# Side-chain swaps in a minibinder against UPF0434 protein DSO03_04980

The target was UPF0434 protein DSO03_04980.

Target sequence: MPISRELLKILACPLCKGELKLKGEELVCRKCSQRYPIVDDIPYLLPPELMPRKFKRSKTPPRS

Starting binder sequence: SMETILYLKDGSIHRIRIEELPGGIISQENEITAVKDISPDTMRVLENHIRNIARKIARRNPGLIMHYSHKREEKKDHIIYRYTHIFEPPQ

Here is the predicted structure of the unmutated complex.
């Protein structure tokens, strides 16, 4: 289930503080275009360097 | 187990942590750190989100008993709002 519109309205991009929009199973910053996954209706609004590896696109297989 | 952070437009930070503990216990901790009191409208939205998370845990674990507490702590230069849900087997 996607997050509520009310929650979306109060969230800010962790990188640039820009507005976020819902796109599929992600939040996308309208200002800097950074993408953030949504898992179990919880957004992971973490900078890319702090994002869990299981949510990153990589040639290296994810560890279990 | 999972942990994440939400950044709010008002500058507050909402940390979410869900852990499986020994004895079949599940804890859900929500910590909101703010420089000043959060508006009632924003708090209502955050509390609804916290409650929806707890409802999912309860649905996935129907045999557990839920205990809930809420605390507001003033520090020197910030405020911490803490919401704790503990799901544990019956005695």

All structures and binding outcomes described here are computer predictions, not measurements.

Step 1. Isoleucine was put in place of Val45, a residue of the binder's first helix that rested against the target's Glu6, Leu7 and Ile10. The swap was predicted to be tolerated, and the starting sequence remained the working design. Isoleucine met the same three residues, so its extra carbon apparently added little.

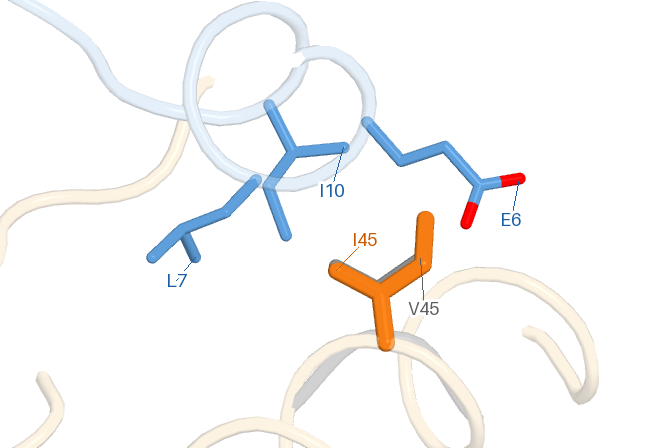
Isoleucine (orange) in place of binder Val45 (gray), with target Glu6, Leu7 and Ile10 (blue). In every panel, a dashed line is a polar contact in that particular model; some don't hold up in repeat predictions, and the text doesn't count them.

Step 2. Phenylalanine replaced Leu6, which lay on the binder's first strand and packed against target Leu11, Pro43 and Leu45. Binding was predicted to weaken, and leucine was retained. The ring reached Leu11 and Pro43, but both it and the neighboring binder Tyr7 lost contact with Leu45. A broad, rigid ring probably fitted this hydrophobic patch less well.

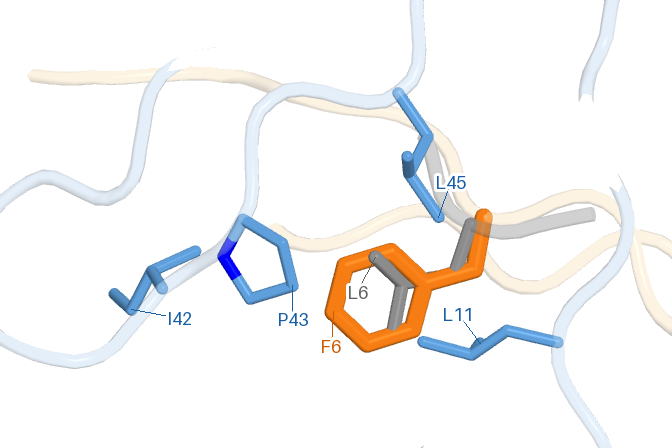
Phenylalanine in place of binder Leu6, with target Leu11, Ile42, Pro43 and Leu45.

Step 3. Alanine was tried in place of binder Val45, the helix residue facing target Glu6, Leu7 and Ile10. Predicted binding was about the same, and valine stayed. Alanine touched only Glu6, while binder Thr42 picked up a contact with target Ile10 and binder Thr4 lost a hydrogen bond to the target backbone. With both a larger and a smaller side chain tolerated, size seemed to matter little here.

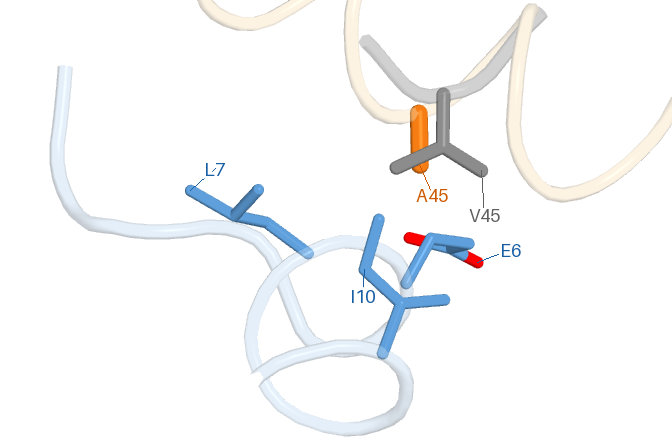
Alanine in place of binder Val45, with target Glu6, Leu7 and Ile10.

Step 4. Lysine took the place of Pro40, in the binder's first helix, which had no consistent contact with the target. The swap was predicted to be neutral and was not kept. Lysine also stayed clear of the target, presumably leaving its charge without a partner there.

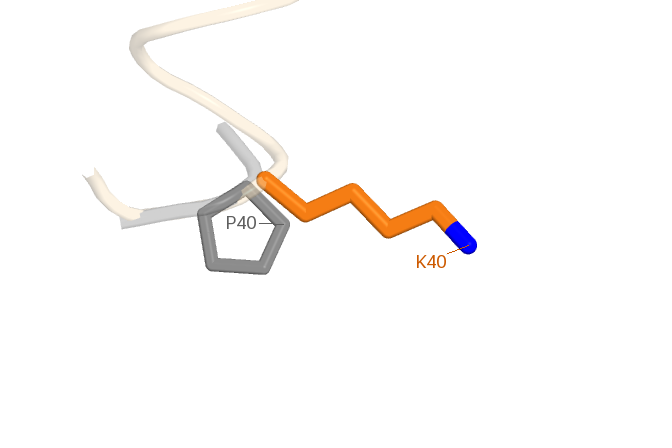
Lysine in place of binder Pro40, with no target residue near enough to show.

Step 5. Methionine replaced Glu3, a binder loop residue that only grazed target Tyr44. This was predicted to be tolerated, and the working design was unchanged. Methionine brushed target Tyr44 and Leu46, probably too lightly for its hydrophobic side chain to help.

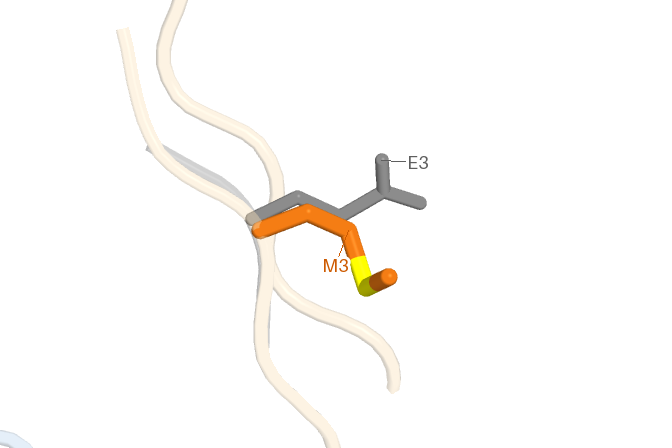
Methionine in place of binder Glu3, with no target residue near enough to show.

Step 6. Isoleucine was put in place of Thr4, on the binder's first strand, which hydrogen-bonded to the backbone of target Pro43 and leaned on target Tyr44. The swap was predicted to be damaging and was dropped. Isoleucine packed against Ile42 and Tyr44 but made no hydrogen bond, and binder Met2 lost its contact with Ile42. A nonpolar side chain may suit this stretch of target backbone poorly, although the same bond had disappeared in step 3 at no evident cost.

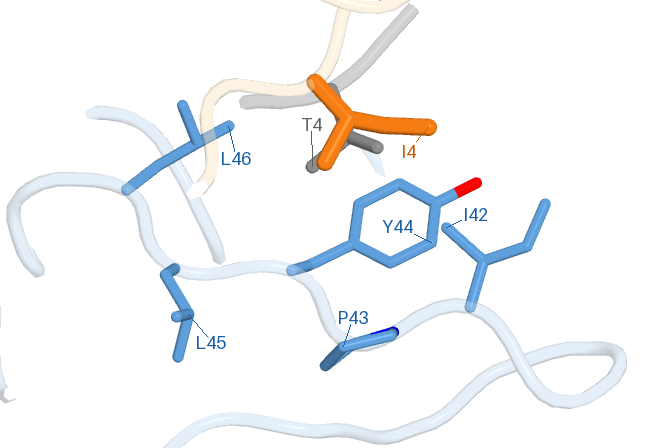
Isoleucine in place of binder Thr4, with target Ile42, Pro43, Tyr44, Leu45 and Leu46.

Step 7. Methionine replaced Lys56, which formed a salt bridge from the binder's first helix to target Asp41. Little change in binding was predicted, and lysine stayed. The bridge was gone, and methionine only skimmed target Asp40. The ion pair may have contributed little, as is common when such pairs are exposed to water.

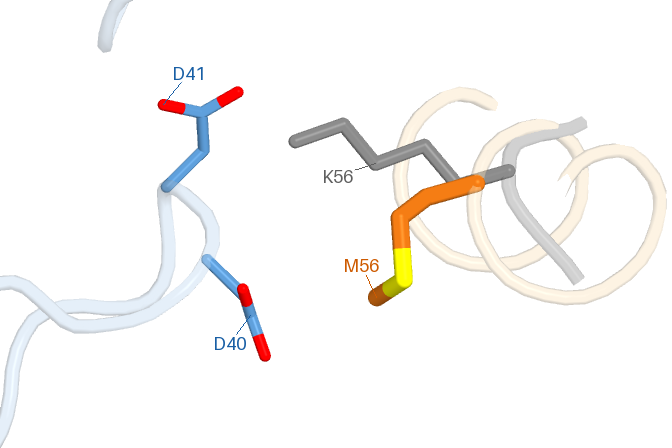
Methionine in place of binder Lys56, with target Asp40 and Asp41.

Step 8. Aspartate was tried in place of Ile18, on the binder's second strand, which made only glancing contact with target Ile42. It was predicted to weaken binding and was not kept. Aspartate had no lasting target contact, and binder Met2 again lost Ile42. These small changes did not clearly explain the result, though a charge may have disturbed the binder's own packing beside this nonpolar target residue.

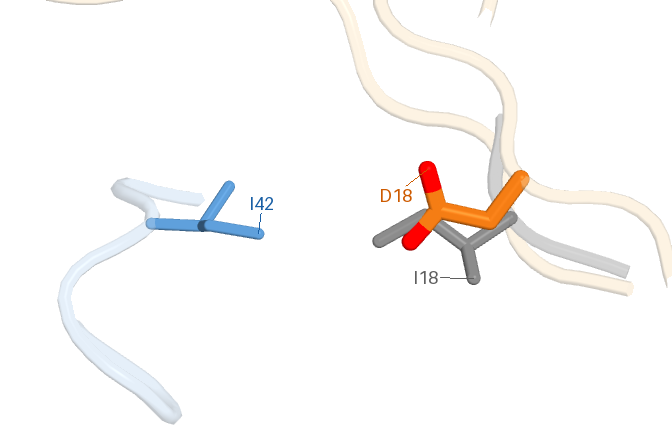
Aspartate in place of binder Ile18, with target Ile42.

Step 9. Arginine was put in place of binder Thr4, the strand residue that touched target Tyr44 and bonded to the Pro43 backbone. The swap was predicted to be advantageous and entered the working design. Arginine hydrogen-bonded to the backbone of target Val39 and Ile42 and lay against Ile42 and Tyr44. Binder Ile16 gained a contact with target Ile42, binder Met2 exchanged Ile42 for target Pro52, and binder Ile5 lost target Leu46. Arginine probably suited this loop because its long stem could pack much as isoleucine had, while its tip donated hydrogen bonds to backbone carbonyls.

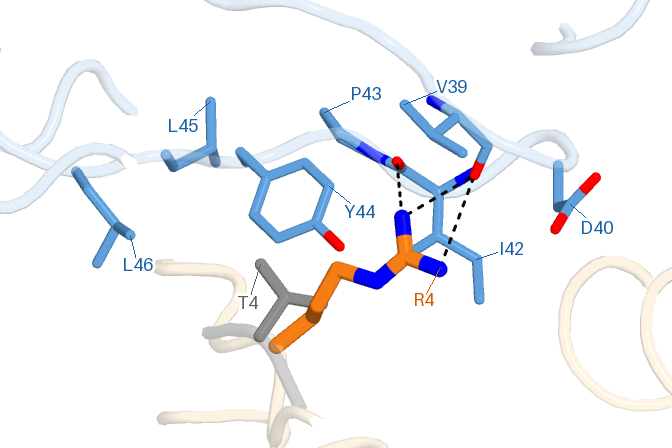
Arginine in place of binder Thr4, with the target loop from Val39 to Leu46.

Step 10. Histidine replaced Arg44, a residue of the binder's first helix that had no persistent target contact at this stage. The swap was predicted to be tolerated but was not carried forward. Histidine did not engage the target either, which probably accounted for the lack of effect. Binder Met2 lost its contact with target Pro52.

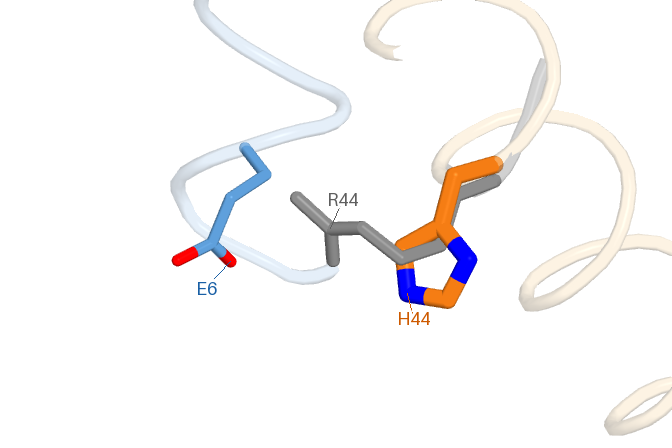
Histidine in place of binder Arg44, with target Glu6.

Step 11. Methionine was tried in place of binder Leu6, on the strand facing target Leu11, Pro43 and Leu45. Weaker binding was predicted, so leucine stayed. Methionine touched all three residues. Elsewhere, binder Arg4 gained a hydrogen bond to target Tyr44, binder Ile5 regained target Leu46, and binder His49 lost a hydrogen bond to the backbone of target Asp41. The contacts offered no clear explanation, but a flexible, unbranched chain may have filled the patch less snugly.

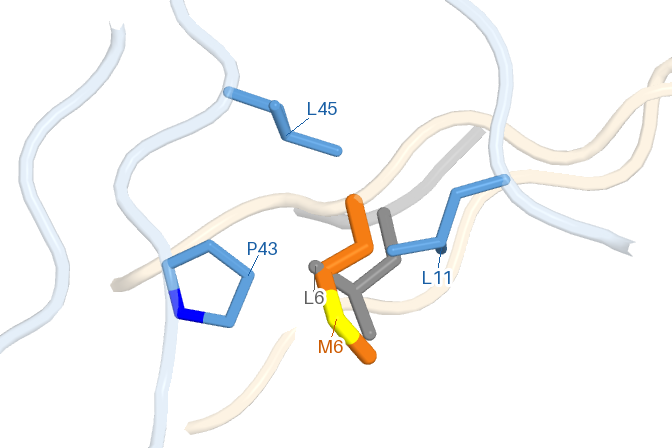
Methionine in place of binder Leu6, with target Leu11, Pro43 and Leu45.

Step 12. Proline replaced binder Lys9, in the loop after the first strand. This lysine packed against the target's Lys9, Ile10 and Leu11, hydrogen-bonded to the backbone of target Lys9, and shared a backbone-to-backbone hydrogen bond with Ile10. The swap was predicted to be severely damaging and was discarded. Proline touched only target Ala12. Binder Leu8 lost Ile10 and binder His49 lost its bond to Asp41, although binder Ile5 gained a backbone bond with target Leu45 and contact with Leu46. Proline has no amide hydrogen and restricts the backbone, so it probably prevented the loop from pairing with the target.

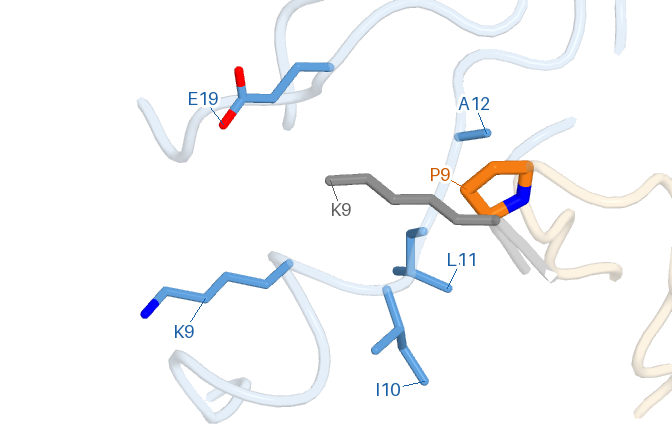
Proline in place of binder Lys9, with target Lys9, Ile10, Leu11, Ala12 and Glu19.

Step 13. Histidine took the place of Asn52, in the binder's first helix, which made no regular contact with the target. It was predicted to strengthen binding and joined Arg4 in the working design. Histidine both hydrogen-bonded to target Asp41 and rested against it. Binder Ile53 also came into contact with Asp41, and binder Arg4 gained a hydrogen bond to target Tyr44, while binder Met2 lost that tyrosine. The larger ring probably brought a hydrogen-bond donor within reach of the acidic loop.

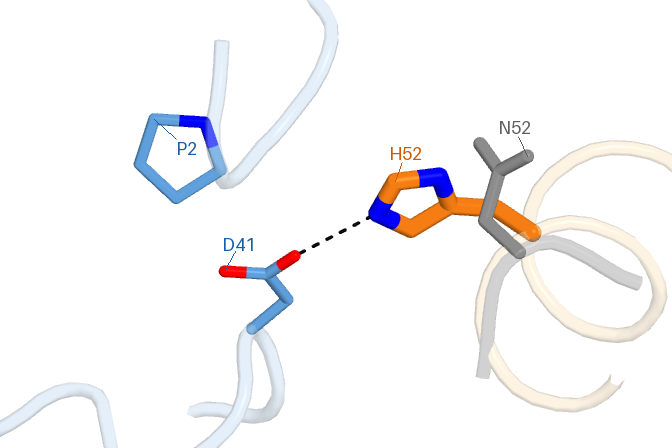
Histidine in place of binder Asn52, with target Pro2 and Asp41.

Step 14. Glutamate was put in place of Ile53, in the same binder helix, which packed against target Asp41 and Ile42. The prediction was for weaker binding, and isoleucine was retained. Glutamate still touched Ile42 but brought a negative charge close to target Asp40 and Asp41. Binder His49 lost its bond to the Asp41 backbone and binder His52 no longer packed against Asp41, though binder Lys56 gained a bond to the Asp40 backbone. Repulsion between like charges was the likely cause.

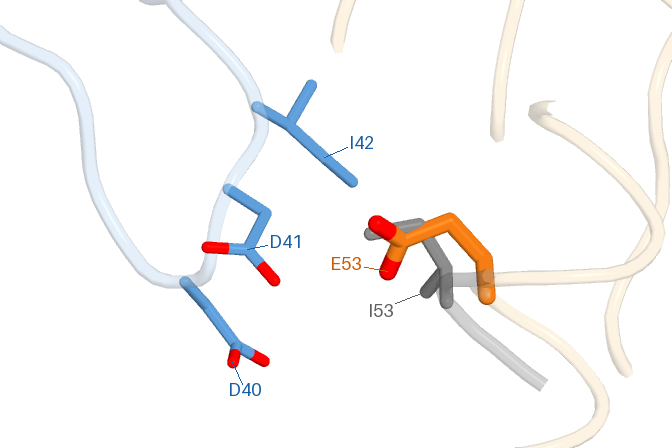
Glutamate in place of binder Ile53, with target Asp40, Asp41 and Ile42.

Step 15. Phenylalanine replaced binder Leu46, a first-helix residue that sat against target Ile10. The swap was predicted to be damaging and was set aside. The ring touched target Leu7 as well as Ile10, while a salt bridge that binder Arg44 made with target Glu6 in the working design was lost. The added contact evidently did not help, perhaps because the bulkier ring crowded the two helices.

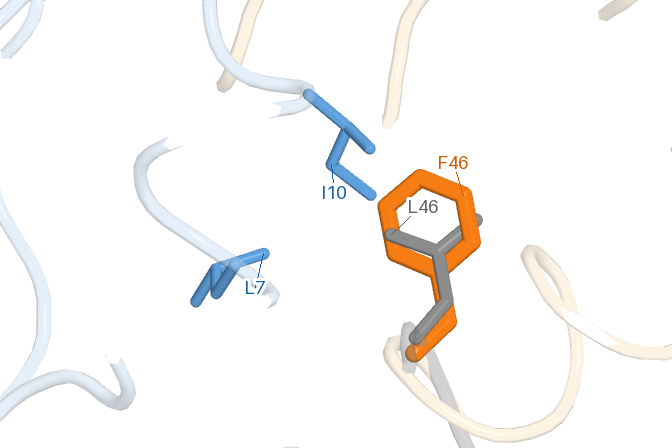
Phenylalanine in place of binder Leu46, with target Leu7 and Ile10.

Step 16. Valine was tried in place of binder Leu6, the strand residue in contact with target Leu11, Pro43 and Leu45. Binding was predicted to weaken sharply, and leucine stayed. Valine reached only Pro43, and the bridge from binder Arg44 to target Glu6 was lost. Binder Ile5 gained a backbone bond with target Leu45 and contact with Leu46, and binder Lys9 gained target Ala12. Valine was probably too short to fill the patch. Together with phenylalanine and methionine, it suggested that this site depended on shape as well as hydrophobicity.

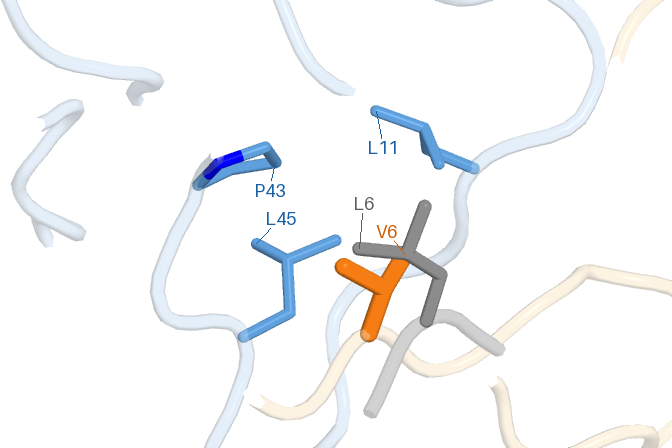
Valine in place of binder Leu6, with target Leu11, Pro43 and Leu45.

Step 17. Serine replaced Ile13, on the binder's second strand, which had no sustained contact with the target. The swap was predicted to be tolerated and was not adopted. Serine also stayed off the target. The bridge from binder Arg44 to target Glu6 disappeared here too, suggesting that its loss alone did not explain steps 15 and 16.

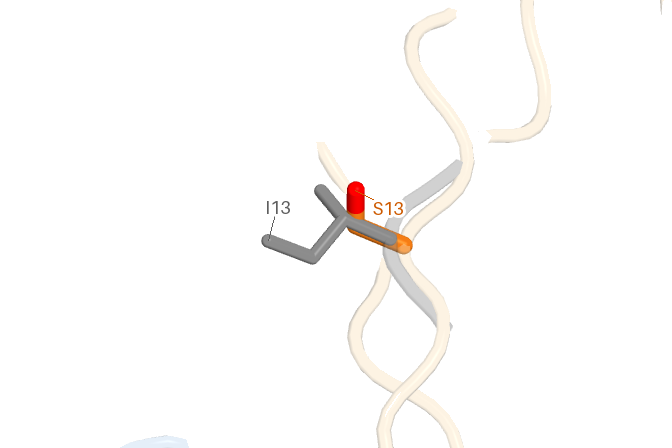
Serine in place of binder Ile13, with no target residue near enough to show.

The best design overall carried arginine in place of Thr4 and histidine in place of Asn52. It was predicted to bind more strongly than the starting design, and its interface was modelled with confidence.

Final binder sequence: SMERILYLKDGSIHRIRIEELPGGIISQENEITAVKDISPDTMRVLENHIRHIARKIARRNPGLIMHYSHKREEKKDHIIYRYTHIFEPPQ

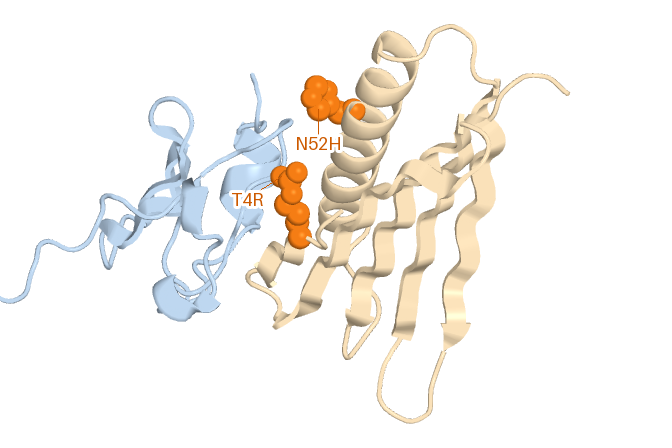
The final complex, with the target in pale blue, the binder in pale orange and the side chains that differ from the start as orange spheres.

Against the target's hydrophobic surface, the predictions favored leucine at binder position 6, where it met target Leu11, Pro43 and Leu45, over valine, methionine or phenylalanine. They also favored leucine over phenylalanine at position 46, against target Ile10. Backbone hydrogen bonds joined binder Tyr7 to target Ala12 and binder Lys9 to target Ile10, and proline at position 9 was strongly disfavored.

Along the target loop from Val39 to Tyr44, the predictions favored side chains that could both pack and donate hydrogen bonds: arginine at binder position 4, where isoleucine fared poorly, and histidine at position 52. Near target Asp40, Asp41 and Ile42, they favored isoleucine over an acidic residue at binder positions 18 and 53. Binder Leu8, Ile16, His49 and Arg60 also touched the target but were never varied, while the swaps tried at positions 3, 13, 40, 44, 45 and 56 made little predicted difference.